The target is a DUF982 domain-containing protein from Achromobacter, of which this sequence may be one domain: MRSIPHADAIAFRGQLASFEFPSTARDARQAARTWFEAAPDMSPAQYRDQLFIEHCKGKADSPLERRIRRDAFKQAFALAMGHIVVEEARLHALPA

The starting binder is a nanobody (VHH), numbered sequentially along its chain: EVQLVESGGGLVQAGGSLRLSCVASGIILSPLGQAWYRQPPGNERDWVATITRRGLRYADSVKGRFTVSRDNAKNTLYLQMNSLEPEDTATYYCWDRLRDIWGQGTLVTVSS

Backbone model:
């Protein structure tokens, strides 16, 4: 089992969402948009998890870094989906 | 509580028609679309049709015979099935794409 976070790892995790994972958030937002626009025959969660695997190809993450990156990807994907839902509701104001 | 409930299944002769309904309760059907799937006896669940803002899509096996529609005022998804064949025999499920929730299913049996 890889080591549990110590003080430096905790500080690293606390900063990851703000600085070191902008490409992760960007790829997650793009994945949500693509799911909406391409309308694949899978749930948003299934698609998200597929695209996270692709996003991580070539990255040498520790287990802790991978968990933090996964959480960042999931959070950014969920926020993007929420924005899409609101945008669609406005475009179809009071869909009967 | 949140659920999707299918109805309208039953026994019908080949060549006949049925209309299935899927009523959402506890939520409004998502603006990001819904789908119908079916599971023939002893087989895996197969995609039938999808309705989204982008349009309607149908499996090749049902094109021209089945029509999916949605009534927002009744919070209901429909599947109109015409020219039914014994191969259409299955339990039919509705699915809300955004929320990844499924109904309990309604059985359609097509006899020759």
């Amino acid at each position: 089992m890889r080591s549990i976070p110590h003080a430096d790892a905790i500080a690293f995790r606390g900063q990851l969402a703000s600085f070191e994972f902008p490409s992760t958030a960007r790829d997650a937002r793009q994945a949500a948009r693509t799911w909406f626009e391409a309308a694949p025959d899978m749930s948003p969660a299934q698609y998200r998890d597929q695209l996270f695997i692709e996003h991580c190809k070539g990255k040498a993450d520790s287990p802790l870094e991978r968990r933090i990156r996964r959480d960042a990807f999931k959070q950014a994907f969920a926020l993007a989906m929420g924005h899409i839902v609101v945008e669609e509701a406005r475009l179809h104001a009071l869909p009967a | 509580e949140v659920q999707l409930v299918e109805s309208g299944g039953g026994l019908v002769q080949a060549g006949g028609s049925l209309r299935l309904s899927c009523v959402a309760s506890g939520i409004i059907l998502s603006p990001l679309g819904q789908a119908w799937y079916r599971q023939p006896p002893g087989n895996e669940r197969d995609w039938v049709a999808t309705i989204t803002r982008r349009g309607l899509r149908y499996a090749d096996s049902v094109k021209g015979r089945f029509t999916v529609s949605r009534d927002n005022a009744k919070n209901t998804l429909y599947l109109q099935m015409n020219s039914l064949e014994p191969e259409d025999t299955a339990t039919y499920y509705c699915w809300d794409r955004l929320r990844d929730i499924w109904g309990q299913g309604t059985l359609v049996t097509v006899s020759s």

Every structure and outcome described here is a computational prediction, not a measurement.

## Variant 1: CDR2 and CDR3

The starting design is the first incumbent, the best design so far. The model cannot place it reliably on the target, so the residues replaced by T52S+R53Y+L98Q+D100G have no identifiable partners. Together the mutations are predicted to be harmful. The variant's placement is also uncertain, leaving no contacts to explain the loss.

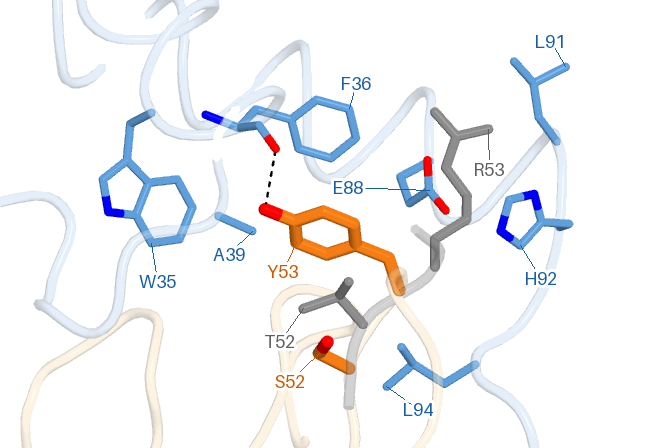
Binder mutations R53Y and T52S near target Trp35, Phe36, Glu88 and His92, with old side chains gray, new ones orange and target residues blue. Throughout, dashed lines are the polar contacts of just the one model drawn; the text goes by what most predictions agree on, which may be fewer bonds.

## Variant 2: Leu32 and Asp100

L32I+D100Y moves a side-chain branch closer to the backbone in CDR1 and trades an acid for an aromatic ring in CDR3. Neither original residue has a dependable contact. Predicted affinity falls, and with the complex still unsettled, neither mutation can be singled out.

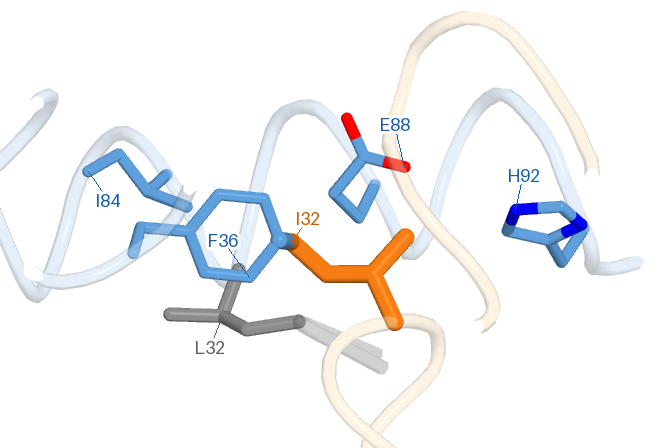
L32I near target Phe36, Ile84, Glu88 and His92, with the old binder laid onto the new pose.

## Variant 3: all three loops

L32M+T50N+R54S+L98I exchanges two leucines for other hydrophobic residues and alters two polar CDR2 positions, removing a positive charge. Their original partners are unknown. This variant is less likely to bind, by the model, and yields no trustworthy interface from which to infer a cause.

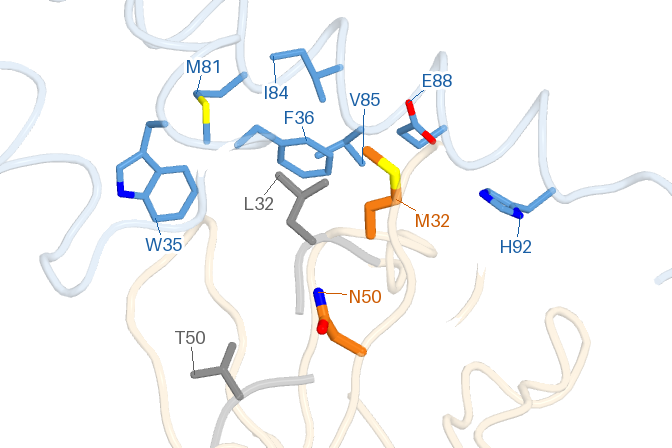
L32M and T50N with target Trp35, Phe36, Ile84, Val85 and Glu88.

## Variant 4: Arg97

R97H replaces a long, charged CDR3 residue, as yet without assigned contacts, with a shorter, mostly neutral ring. The mutation is predicted to be harmful. Arginine's reach or charge may matter, although the histidine variant cannot be placed well enough to tell.

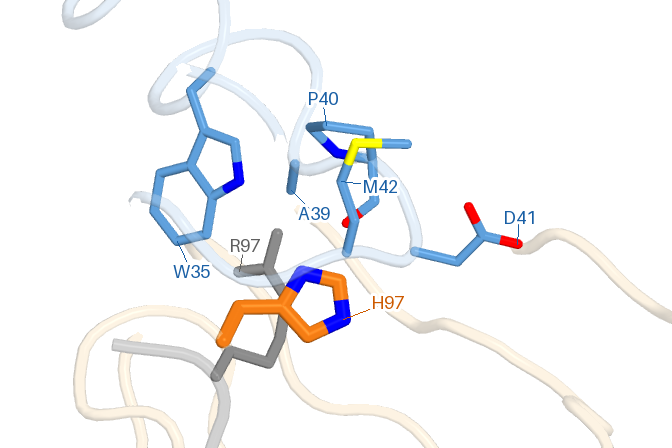
R97H with target Trp35, Ala39, Pro40 and Asp41.

## Variant 5: CDR1 and CDR3

P31F+L32D+R97L+L98R swaps a CDR1 proline for an aromatic residue, puts an acid beside it, and moves the arginine at 97 one position along CDR3. None of the old residues has a known partner. Predicted affinity drops, and no convincing binding mode emerges to explain why.

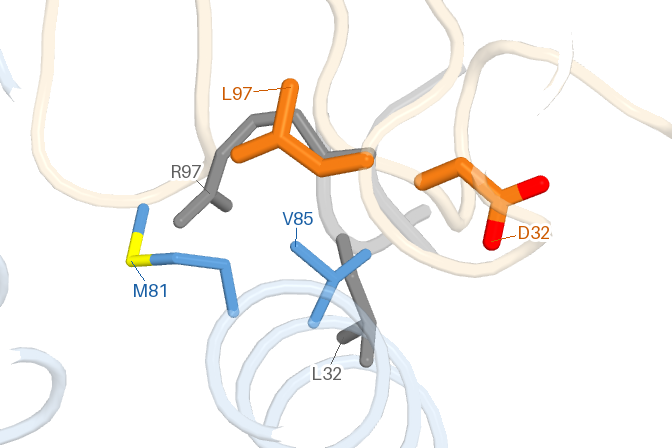
L32D and R97L with target Met81 and Val85, the old binder superimposed on the new pose.

## Variant 6: Trp95

W95F shrinks an aromatic side chain at the start of CDR3, where contacts remain undefined. By the model, binding becomes less likely. Phenylalanine has less surface and lacks tryptophan's hydrogen-bond donor, but the uncertain pose cannot show whether either matters.

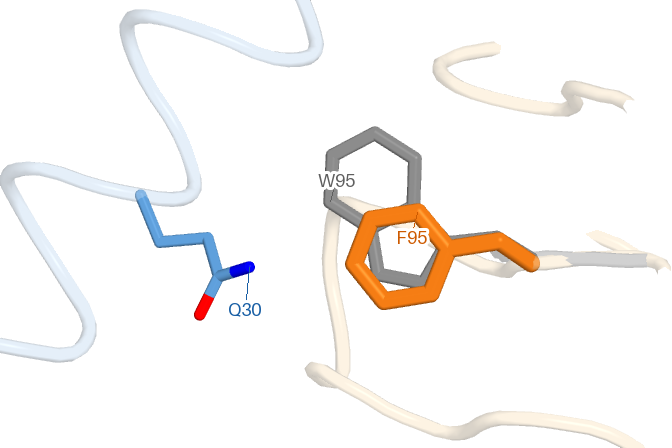
W95F near target Gln30, with the old binder overlaid on the new pose.

## Variant 7: Leu32

L32F substitutes a larger, flat ring for the CDR1 leucine, whose partners are still unresolved. The change is predicted to be harmful. There is again no reliable interface, though the result suggests that extra hydrophobic bulk here is not in itself useful.

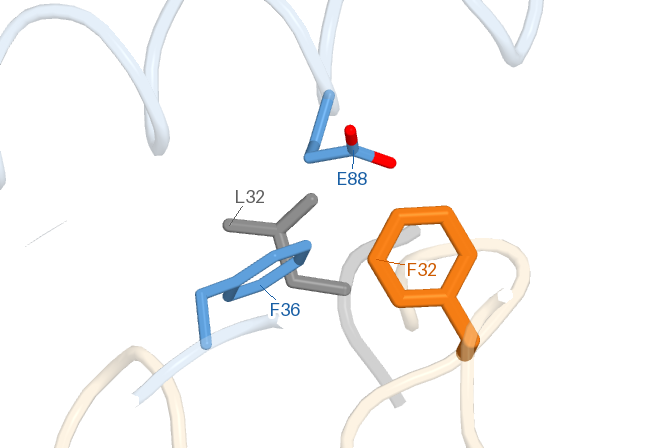
L32F near target Phe36 and Glu88, with the old binder laid onto the new pose.

## Variant 8: Gly55

G55L adds a hydrophobic side chain at a CDR2 glycine with no established contact. Predicted affinity rises, and the variant becomes the incumbent.

The model now settles on a pose, in which Leu55 rests against Ala39 in a target loop. Leucine may help by covering this small nonpolar residue, or by restricting the flexibility that glycine allows in CDR2.

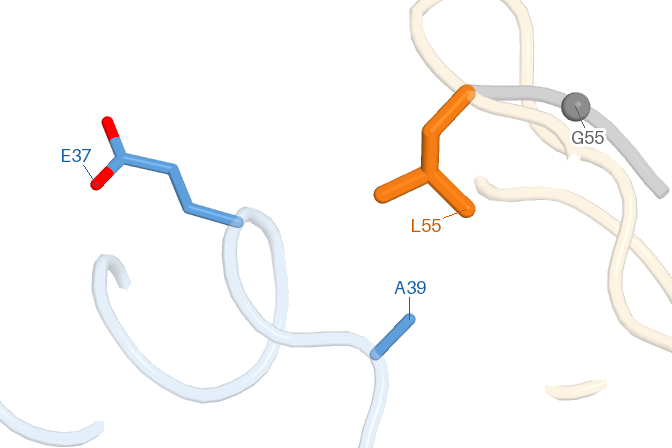
G55L with target Glu37 and Ala39.

## Variant 9: Leu32 and Arg97

L32K+R97S alters two residues whose roles are now visible. Binder Leu32 lies against Trp35, Phe36, Ile84, Val85 and Glu88, a mostly hydrophobic patch on the target's helices. Binder Arg97 hydrogen-bonds to the backbone of target Trp35 and lies along Trp35 and Ala39.

The pair is predicted to be very harmful, and the defined pose is lost. Lysine plausibly brings a charge into a nonpolar site, while serine is probably too short to replace arginine. Either could account for the loss.

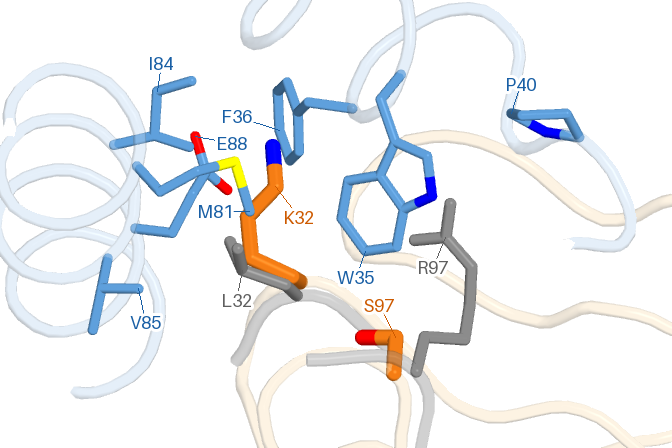
L32K and R97S laid onto the earlier pose, with target Trp35, Phe36, Pro40, Ile84 and Val85.

## Variant 10: Leu32 and CDR3

L32M+W95F+R97W+L98Y revisits the binder's Leu32 and Arg97, both in contact with target Trp35. It also changes Trp95, which touches target Met42 and Ser43, and Leu98, which touches target Val85.

Predicted affinity falls sharply, and the binder can no longer be positioned with confidence. All the new residues are hydrophobic or aromatic, which suggests that shape and hydrogen bonding matter too, but their individual effects cannot be separated.

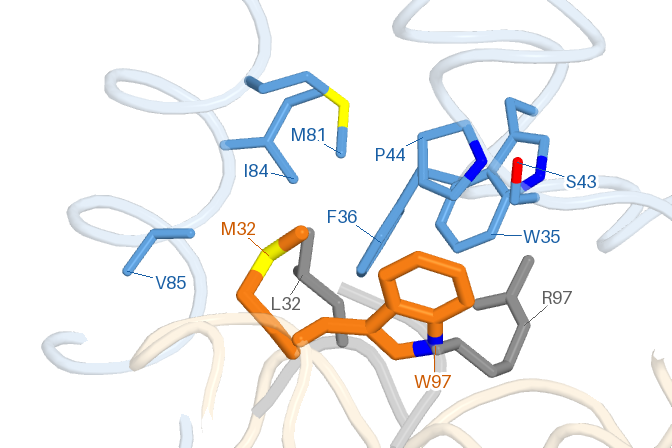
L32M and R97W with target Trp35, Phe36, Pro44, Met81 and Val85.

## Variant 11: Leu98

L98Y, taken alone, enlarges the CDR3 residue that meets target Val85. It is predicted to be harmless, with essentially no change, and the incumbent keeps its leucine. Tyr98 retains Val85 and extends to target Met81. The site apparently has room for a ring, although the added contact brings no clear gain.

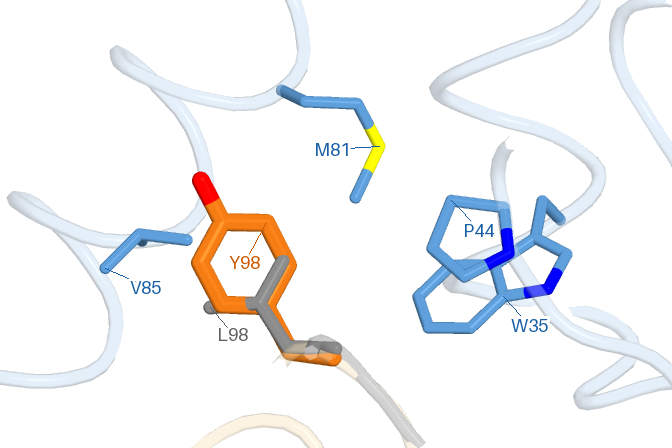
L98Y with target Trp35, Pro44, Met81 and Val85.

## Variant 12: Leu98 again

L98V shortens the same side chain next to target Val85. The variant is much less likely to bind, by the model, and has no dependable pose. Since leucine and tyrosine both serve, valine may simply fail to reach the target helix. Its branch beside the backbone could also disturb CDR3.

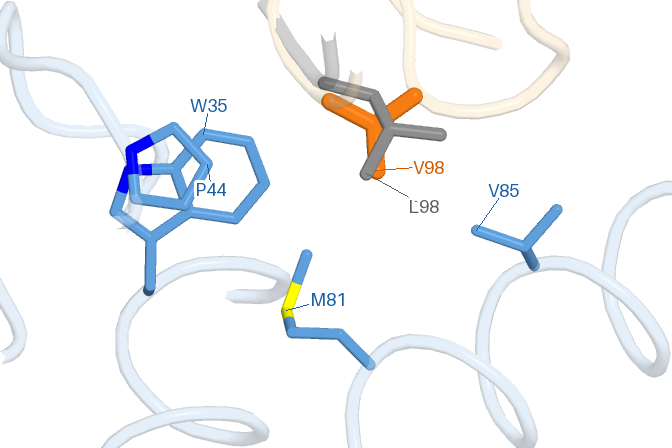
L98V with target Trp35, Pro44, Met81 and Val85.

## Variant 13: CDR2 and CDR3 pairs

L55R+L56T+L98F+R99N replaces binder Leu55 and Leu98, which touch target Ala39 and Val85 respectively, along with Leu56 and Arg99, which have no persistent partners. The combination is predicted to be harmful.

Arg55 hydrogen-bonds to the backbone of target Glu37 and Ala38 instead of resting on Ala39. Phe98 reaches target Met81 and Val85, as tyrosine does, while Thr56 and Asn99 make no lasting contact. The new hydrogen bonds may not repay the lost nonpolar packing, but the other mutations could also be responsible.

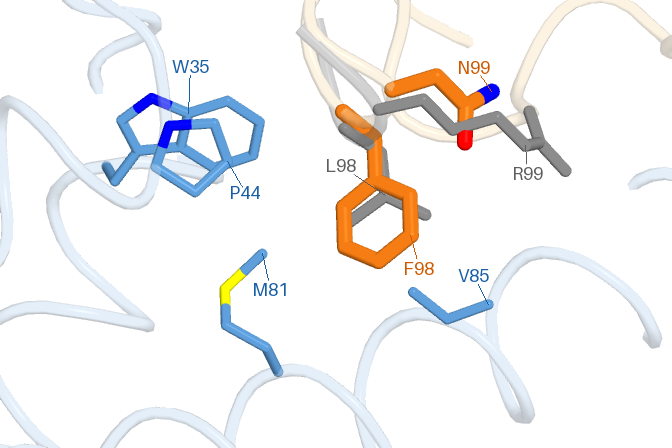
L98F and R99N with target Trp35, Pro44, Met81 and Val85.

## Variant 14: Pro31, Gln34, Arg54 and Leu98

P31L+Q34A+R54K+L98Y spans all three loops. In the incumbent, Pro31 touches target Glu88 and Ala89, and Gln34 has no regular partner. Binder Arg54 lies against target Phe36 and forms a salt bridge with Glu88, while Leu98 meets target Val85. Predicted affinity rises substantially, and all four mutations pass into the new incumbent.

Leu31 keeps proline's contacts and adds target His92, which binder Ile28 now touches too. Lys54 turns to target Glu37, packing against it and forming a salt bridge. Tyr98 covers target Trp35, Met81 and Val85, and Ala34 remains without a partner. Wider coverage of the helices and the new charge pairing are plausible reasons for the gain. No single mutation can take the credit, and L98Y is neutral on its own.

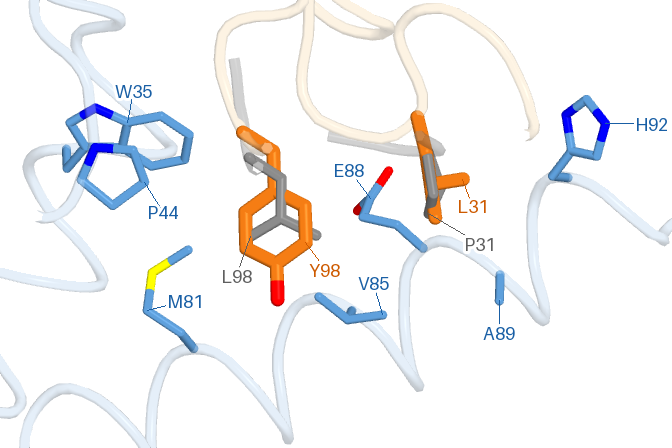
L98Y and P31L with target Trp35, Met81, Val85, Glu88, Ala89 and His92.

## Variant 15: the side chain at 32

L32G removes the binder side chain that sits among target Trp35, Phe36, Ile84, Val85 and Glu88. By the model, the variant is less likely to bind.

Gly32 only grazes Trp35 and Phe36, and the surrounding contacts shift. Binder Leu31 picks up target Val85, and binder Arg53 packs against and hydrogen-bonds to target His92, while Ile28 and Asn72 lose their hold on that histidine. These adjustments apparently cannot make up for leaving the hydrophobic patch unfilled.

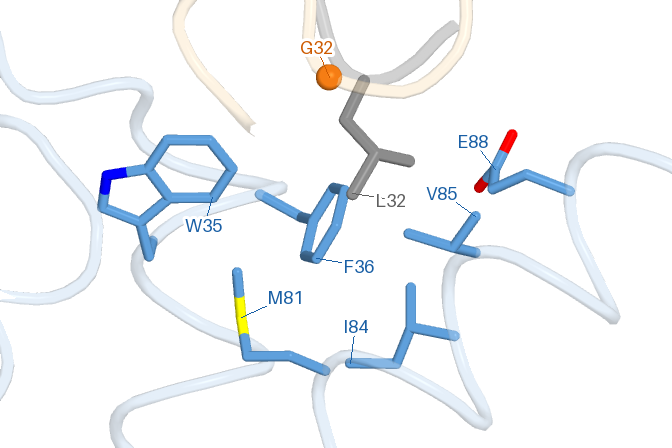
L32G with target Trp35, Phe36, Ile84, Val85 and Glu88.

## Variant 16: Leu56 and Arg99

L56I+R99L changes one residue in CDR2 and one in CDR3, neither in sustained contact with the target. The pair is predicted to be helpful and is carried forward. Ile56 and Leu99 make no lasting contact either, so the interface does not explain the gain. An effect on loop shape or overall charge is possible.

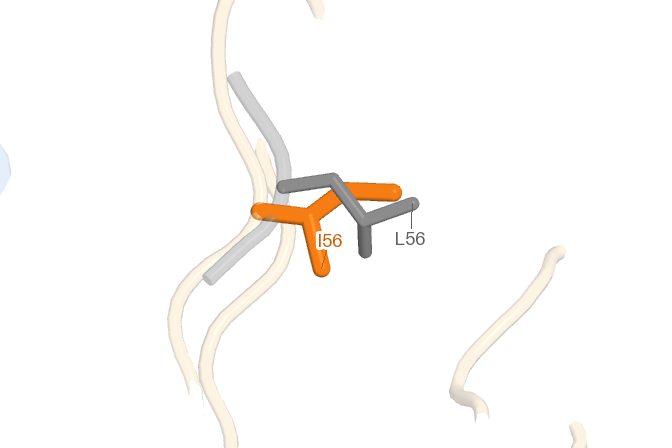
L56I, with no target residue close enough to be drawn.

## What the predictions favor

The best design is variant 16, which carries P31L+Q34A+R54K+G55L+L56I+L98Y+R99L. Its predicted affinity is far above that of the start, although the modelled interface is only moderately certain.

Its sequence is: EVQLVESGGGLVQAGGSLRLSCVASGIILSLLGAAWYRQPPGNERDWVATITRKLIRYADSVKGRFTVSRDNAKNTLYLQMNSLEPEDTATYYCWDRYLDIWGQGTLVTVSS

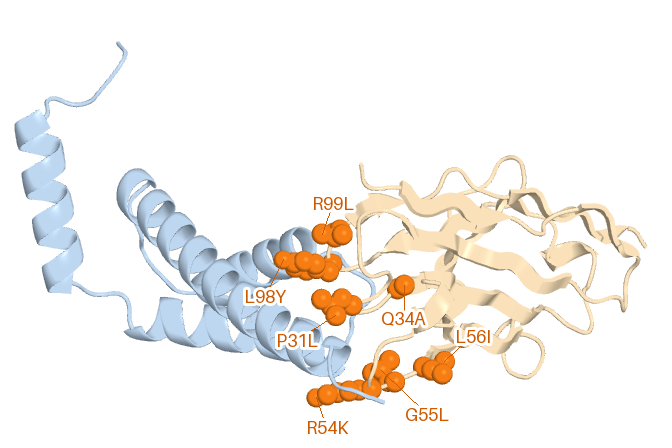
The whole final complex, with the target pale blue, the binder pale orange and side chains that differ from the start as orange spheres.

On the target's helices, the predictions favor nonpolar side chains of suitable size. Binder Leu32 fills the patch around Trp35, Phe36, Ile84 and Val85. Position 98 needs the reach of leucine or tyrosine, the latter spanning target Trp35, Pro44, Met81 and Val85 in the final design. Binder Leu31 and Ile28 extend the coverage to His92.

Along the target loop from Ala39 to Ser43, the model favors a mixture of packing and polar contacts. Binder Leu55 covers Ala39, Trp95 lies against Asp41, Met42 and Ser43, and Arg97 hydrogen-bonds to the backbone of Trp35 and Pro40. The target's acids meet positive charges, with binder Arg53 at Glu88, Lys54 at Glu37 and Arg57 at Asp41. That aspartate also hydrogen-bonds to binder Trp47 and Thr50. These pairings come from the model's structure and are not tested one at a time.

The predictions argue most directly against glycine at 32 or 55 and valine at 98. Phenylalanine at 32 or 95 and histidine at 97 are also disfavored, though only in a binder without a settled pose. Charged residues at 32 and arginine at 55 appear only in unfavorable combinations, which makes them suspect without isolating them as the cause.